Student: The target is transcription elongation factor SPT4: MSLKKEGKALRACKGCLFLQKGSEFMAKGCPNCEDVLQMQQSRDAVEDYTTTQFEGGAAIISPRESWVARFMRLDRKIPGMYAMSCSAKLPAEKQAQLDGTA

The starting minibinder is: PRRMIIYAEKNGYIFRFELVIDPEEVDAEELYRSIVRRYRRRVRELGLDPDSPEAVGLPPGEPVEIVKPDPDKPPFPFPPQ

Co-folded model of the target and the binder:
Amino acid sequence: MSLKKEGKALRACKGCLFLQKGSEFMAKGCPNCEDVLQMQQSRDAVEDYTTTQFEGGAAIISPRESWVARFMRLDRKIPGMYAMSCSAKLPAEKQAQLDGTA
Amino acid sequence: PRRMIIYAEKNGYIFRFELVIDPEEVDAEELYRSIVRRYRRRVRELGLDPDSPEAVGLPPGEPVEIVKPDPDKPPFPFPPQ
Repeated sequence: MSLKKEGKALRACKGCLFLQKGSEFMAKGCPNCEDVLQMQQSRDAVEDYTTTQFEGGAAIISPRESWVARFMRLDRKIPGMYAMSCSAKLPAEKQAQLDGTA
Repeated sequence: PRRMIIYAEKNGYIFRFELVIDPEEVDAEELYRSIVRRYRRRVRELGLDPDSPEAVGLPPGEPVEIVKPDPDKPPFPFPPQ
């Protein structure tokens, strides 16, 4: 019951700001950060590495040709909906992994 | 439900949409496709083909507010005008 409702709520990935339902993070993981954040089939990872507390949205249509995407560091990410801002942070070690290996 | 400001941008051509959405009900993929359709319609209203190279790099049609707390953030959306 609560998982199904929580699974339908829109969430932002704390690593790349990608927006999708919690259930989609559970099923498919984060399309950009999965190598590091490993959300697929992990309720704990989805809860830890995504948030419902985000502001705004950006529809990134042509990420490689978008200066908005470049400044959001999304120019090498997939097209889709992204949050404009999110105050929640990843654990420092996960953030370092995304920054260093990307 | 709440009011969300959503931006669609392609190479300095920015559209700002104000939508009322329910974060607990909305499907992000459907929202994205709706925004893309709105963006493509707006480009066509300017007399351009949204799939042509000429649509890339058009000057901004309206001021767009980009709110992202990032110390390296450029002066979006007003650097070109």

Where do they meet?

Tutor: All structures and binding effects here are computed, not measured. The binder's first strand pairs with target G57 and A59, its helix covers target A59, I61 and M81, and its E9 sits by target S66 and V68.

Student: Which way does binding move with I14L, Y32K and P69L?

Tutor: It is predicted to stay about level. Binder L69 gains a contact with target W67, but L14 only grazes target V68. Binder K32 keeps target G80 and M81 while losing tyrosine's packing on target A59 and hydrogen bond to the I60 backbone. Gains and losses may cancel. The start remains the working design.

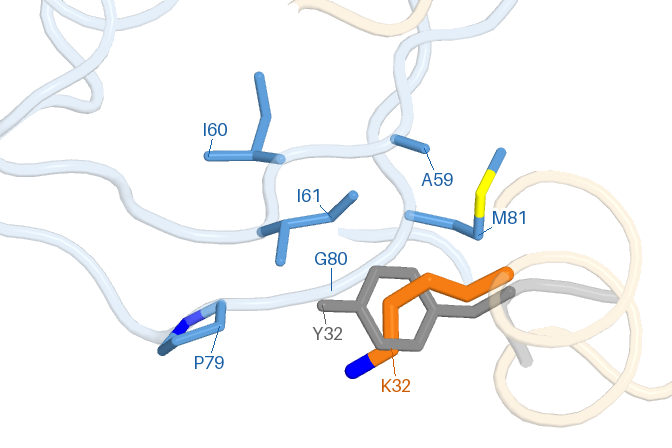
Y32K beside target A59, I60, G80 and M81, with the old side chain gray, the new orange and target residues blue. Only one of the repeated predictions is pictured each time, with dashes for its possible hydrogen bonds; only those that persist from model to model count as bonds in the text.

Student: Would D49T, G57A and P69L hurt the binder's grip?

Tutor: No, predicted binding improves greatly, and this becomes the working design. Binder L69 rests on target W67, where proline made no lasting contact, while T49 and A57 have no steady partner. Binder F78 and P79 gain target V68 and M84 as P74 and F76 lose their contacts. Covering tryptophan with leucine plausibly helps, though the previous candidate has it too without improving.

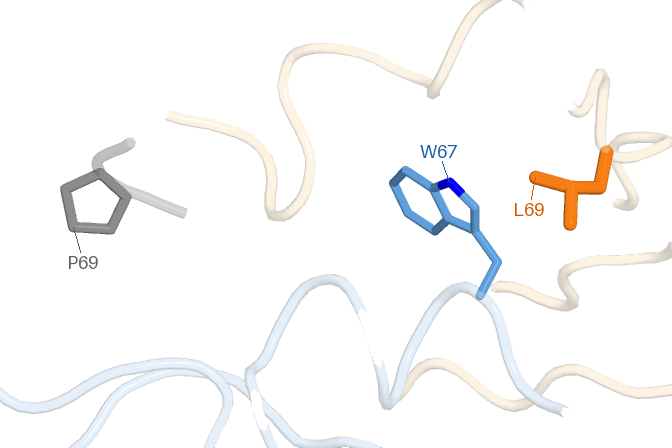
P69L near target W67, with the old binder overlaid on the new pose.

Student: Suppose someone swaps in I35V, P74R and P79A. An upgrade?

Tutor: No, a large predicted downgrade, with no reliable placement of the binder. Its I35 packs against target A59 and its P79 against target M84, so smaller side chains may leave gaps. Binder P74 only brushes target W67, but any of the three could be responsible.

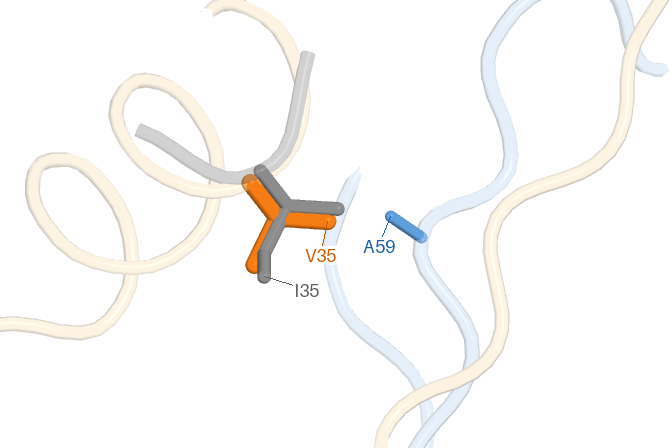
I35V beside target A59.

Student: How does binding change with R2L, V26W and Y32I?

Tutor: It deteriorates sharply in the prediction, leaving the pose uncertain. In the working design, binder R2 hydrogen-bonds to the backbone of target F54, V26 touches target L10, and Y32 covers the patch around target M81. Leucine cannot make arginine's side-chain bonds, and tryptophan may crowd a space that fits valine.

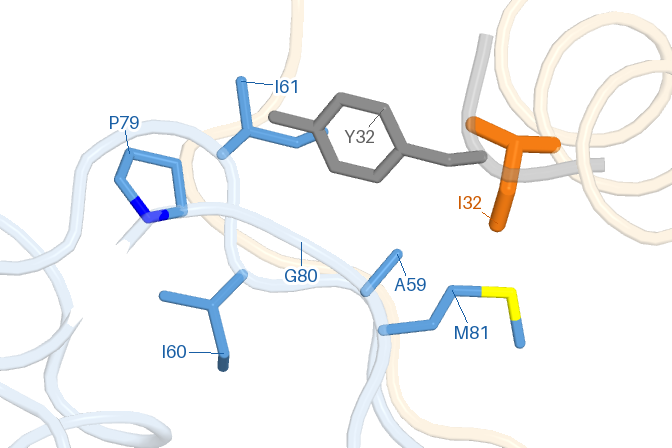
Y32I among target A59, I60, I61, G80 and M81.

Student: Would I6Y, P23D and P75I weaken the grip?

Tutor: Yes, it is expected to weaken greatly, and no dependable pose emerges. Binder I6 nestles against target G57 and M81, where tyrosine may be too bulky. The substitutions also replace binder P23, backbone-bonded to target L10, and binder P75, which lies on target W67.

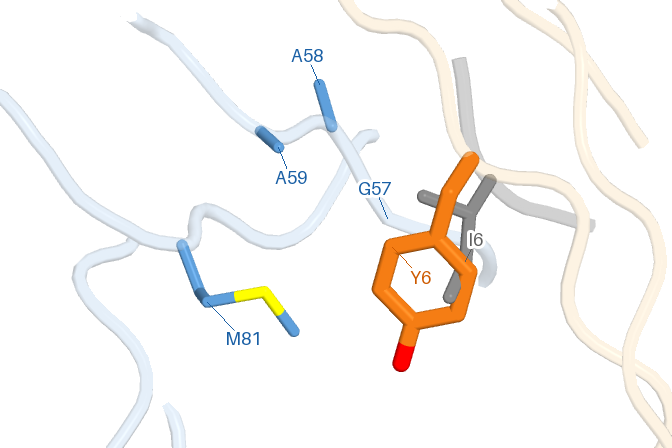
I6Y beside target G57, A58, A59 and M81.

Student: Would E9D, E24D and F78I be an upgrade?

Tutor: No, a predicted downgrade. Binder F78 spans target W67, V68, F71 and M84, whereas isoleucine holds none of them. The shorter binder D9 keeps its hydrogen bonds but stops packing against target W67. Binder position 24 skims target K8 and A9 either way.

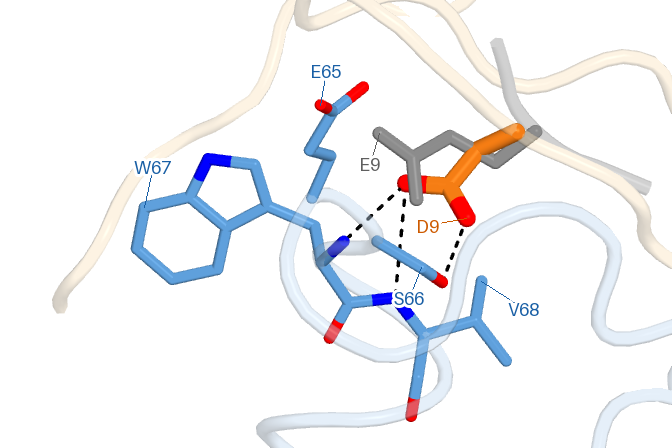
E9D beside target E65, S66, W67 and V68.

Student: What direction does binding take with R40M, F78N and P79A?

Tutor: Little change is predicted, so the working design stays. Binder N78 loses the ring's contacts, and M40 loses a marginal touch on target I61. However, binder A79 meets target F71 instead of M84, while binder P71 and P75 reach target W67 and V68. The loop seems able to compensate, so losing F78 may not fully explain the previous candidate.

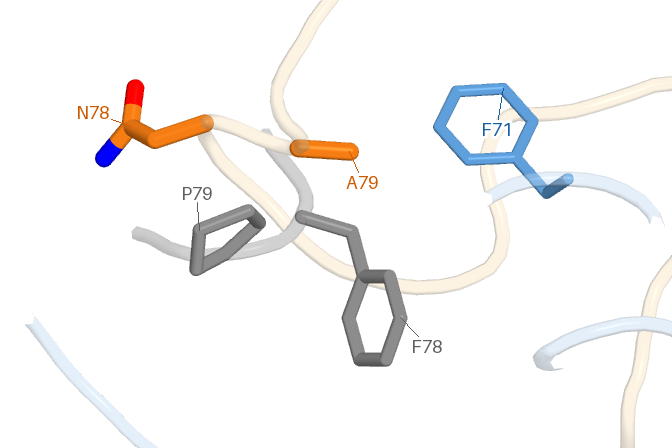
F78N and P79A near target F71, with the old binder overlaid on the new pose.

Student: Would R2Y and E9K hurt binding?

Tutor: Yes, severely, in a prediction that cannot place the binder with confidence. Binder E9 hydrogen-bonds to target S66 and the backbone of W67 and V68. A carboxylate accepts bonds from backbone amides, which lysine's side chain cannot do. That is a likely cause, though binder R2's bond to target F54 is also at stake.

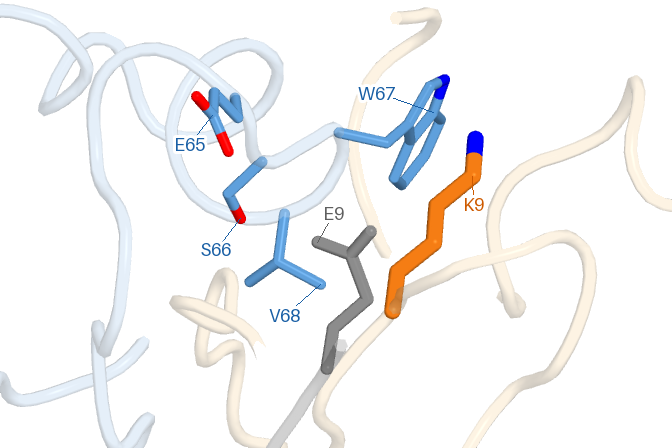
E9K overlaid on the earlier pose, beside target S66, W67 and V68.

Student: Suppose Y32K and P63K go in. Is that an upgrade?

Tutor: Yes, a predicted upgrade, and both join the working design. Binder K32 gives up target A59 and the I60 hydrogen bond, and lies against target I61, G80 and M81, presumably using its hydrocarbon stem. Binder K63 has no stable contact, but its contribution cannot be separated out.

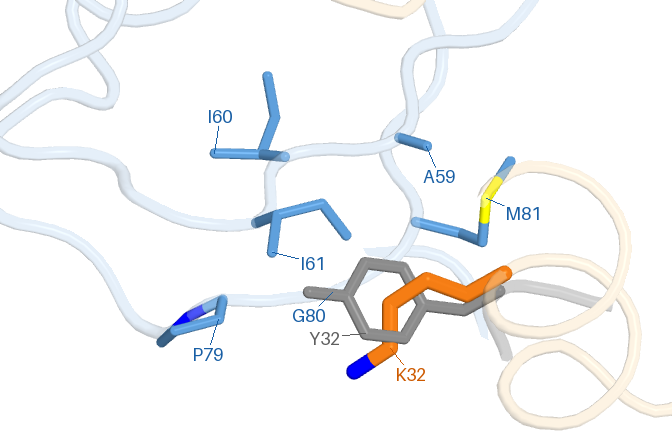
Y32K among target A59, I60, I61, G80 and M81.

Student: Which way do I5M, E9L and E25Y move binding?

Tutor: Steeply downward, as modelled, with no trustworthy pose. Leucine cannot supply binder E9's hydrogen bonds around target S66. Binder I5 pairs with target G57 through its backbone, which methionine could preserve, and binder E25 has no regular partner, so I suspect E9L most.

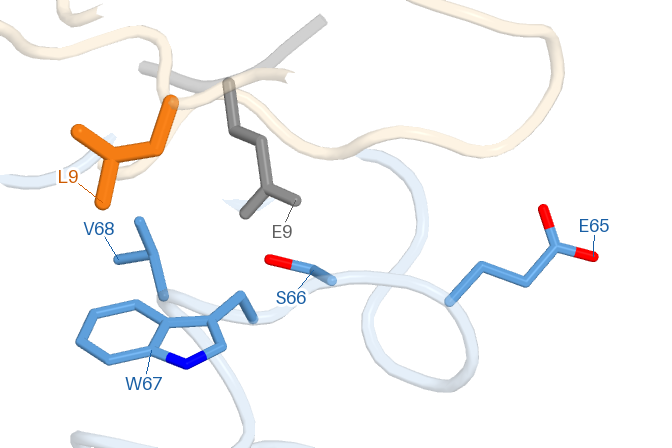
E9L overlaid on the earlier pose, beside target S66, W67 and V68.

Student: Would R42Y, S52A and V56P loosen the grip?

Tutor: No, it is predicted to improve, and all three enter the working design. None of these binder positions touches the target steadily, before or after, so contacts do not explain the gain. Proline might stiffen the loop, but that is conjecture.

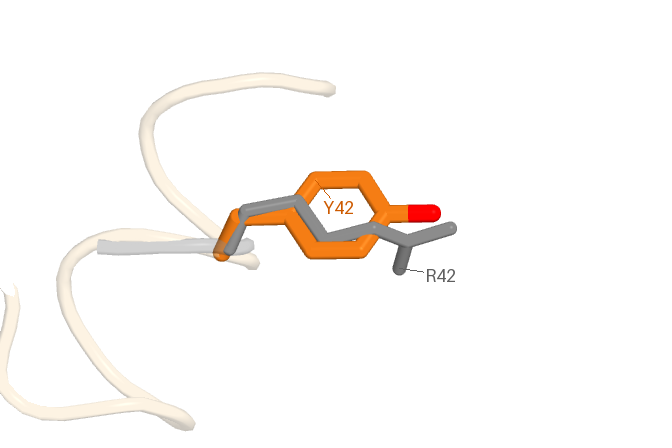
R42Y, with no target residue near enough to draw.

Student: Are A8G, P23E and A28L an upgrade?

Tutor: No, a major computed downgrade. Binder L28 extends beyond target M81 to L10 and L19, but binder L31 loses that methionine. Binder E23 touches target L10 without proline's backbone bond. Binder G8 still grazes target A59, though glycine may loosen the strand. New contacts need not repay disturbed ones.

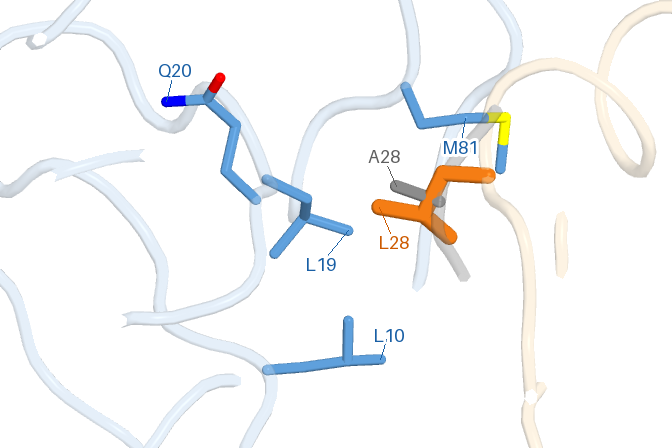
A28L among target L10, L19, Q20 and M81.

Student: Where does binding go with I6V and A52S?

Tutor: Far down, according to the prediction. Binder V6, one carbon smaller, keeps target G57 but no longer reaches M81, suggesting that a close fit matters here. Binder S52 stays off the interface, although it undoes part of an improving candidate and may share the blame.

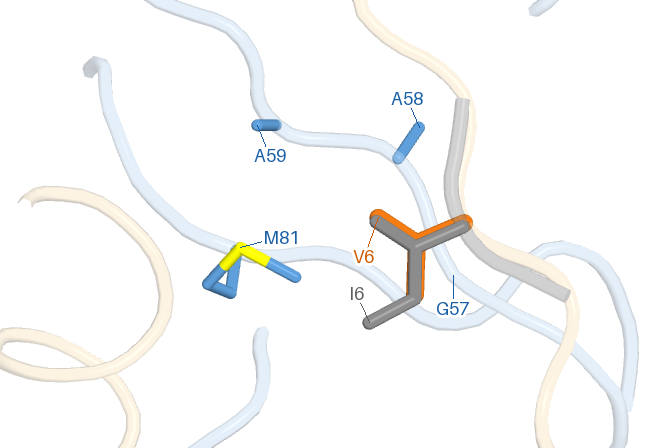
I6V beside target G57, A58, A59 and M81.

Student: Would P23D, K32Y and L69V hurt the grip?

Tutor: Yes, modelled binding is much weaker. Binder D23, like glutamate earlier, touches target L10 but loses the backbone bond; proline may shape the loop for it. Binder Y32 regains target A59 and binder V69 retains target W67, while binder I14 loses that tryptophan.

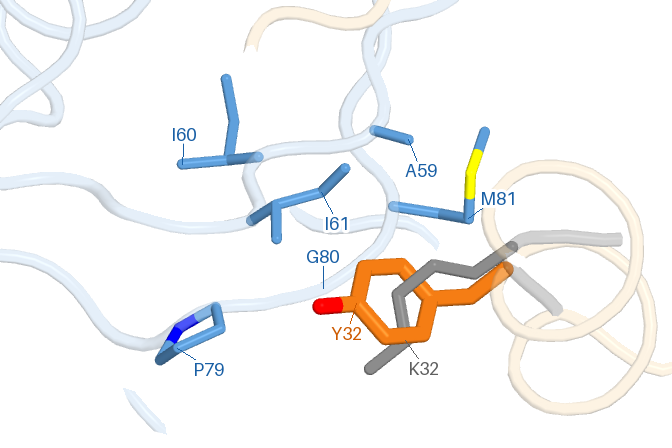
K32Y among target A59, I60, I61, G80 and M81.

Student: Suppose K32Y comes with Y7L instead. An upgrade?

Tutor: No, a predicted downgrade. Binder L7 preserves the backbone bonds to target G57 and A59 and the packing on M84. Binder Y32 adds target A59, but again binder A28 shifts from target M81 to L19, and binder I14 leaves target W67. The ring may nudge the binder into a poorer fit.

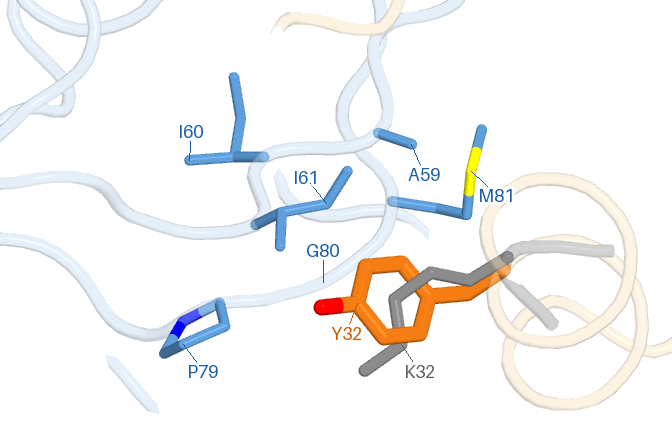
K32Y beside target A59, I61, G80 and M81.

Student: How does binding respond to I6P, E9K and P23A?

Tutor: It is predicted to deteriorate greatly, with the pose unresolved. Proline probably distorts the strand where binder I6 meets target G57 and M81, lysine reverses the charge facing target S66, and alanine may relax the loop at target L10.

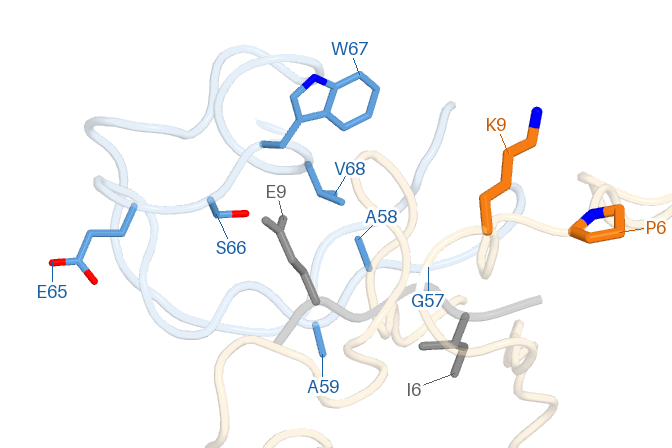
E9K and I6P overlaid on the earlier pose, near target G57 to A59 and E65 to V68.

Student: Would R2Q, L31Y and L69F weaken the hold?

Tutor: Yes, predicted binding falls heavily, without a credible pose. Glutamine may not reach target F54 as binder R2 does. Aromatic rings may also overfill the spaces where binder L31 meets target M81 and binder L69 meets target W67.

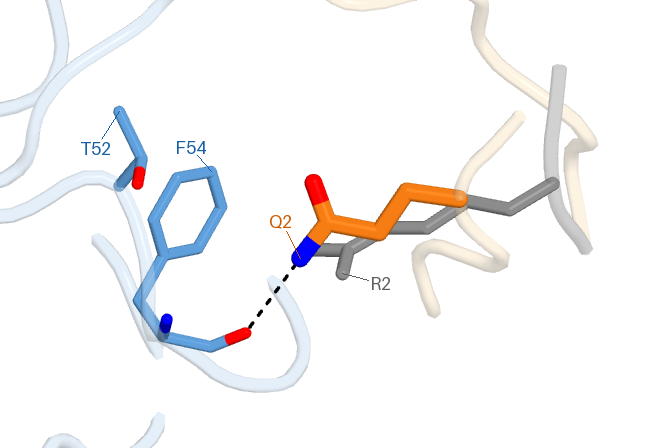
R2Q near target T52 and F54.

Student: Which design is best overall?

Tutor: The one carrying Y32K, R42Y, D49T, S52A, V56P, G57A, P63K and P69L. It has a confidently modelled interface and is predicted to bind far better than the start.

Its sequence is: PRRMIIYAEKNGYIFRFELVIDPEEVDAEELKRSIVRRYRRYVRELGLTPDAPEAPALPPGEKVEIVKLDPDKPPFPFPPQ

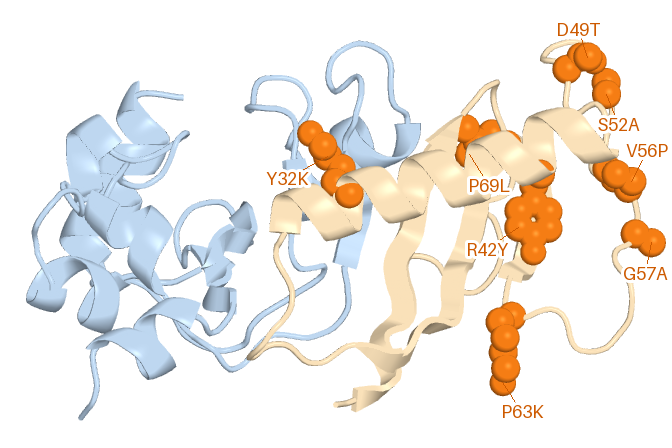
The final complex, with the target pale blue, the binder pale orange and substituted side chains as orange spheres.

Student: What does this target want from a binder?

Tutor: The predictions favor a strand whose positions 5 and 7 pair with target G57 and A59, with isoleucine at 6 reaching target M81 and glutamate at 9 bonding to target S66 through V68. They favor keeping binder R2 by target F54 and binder P23 by target L10, with lysine at 32 along target I61, G80 and M81. Modest hydrophobic side chains seem to suit binder 28, 31 and 35, as leucine at 69 suits target W67.

They disfavor candidates that remove the acid at 9, resize position 6, replace proline 23 or add bulk around target M81. Because the substitutions come in groups, each individual preference remains an inference.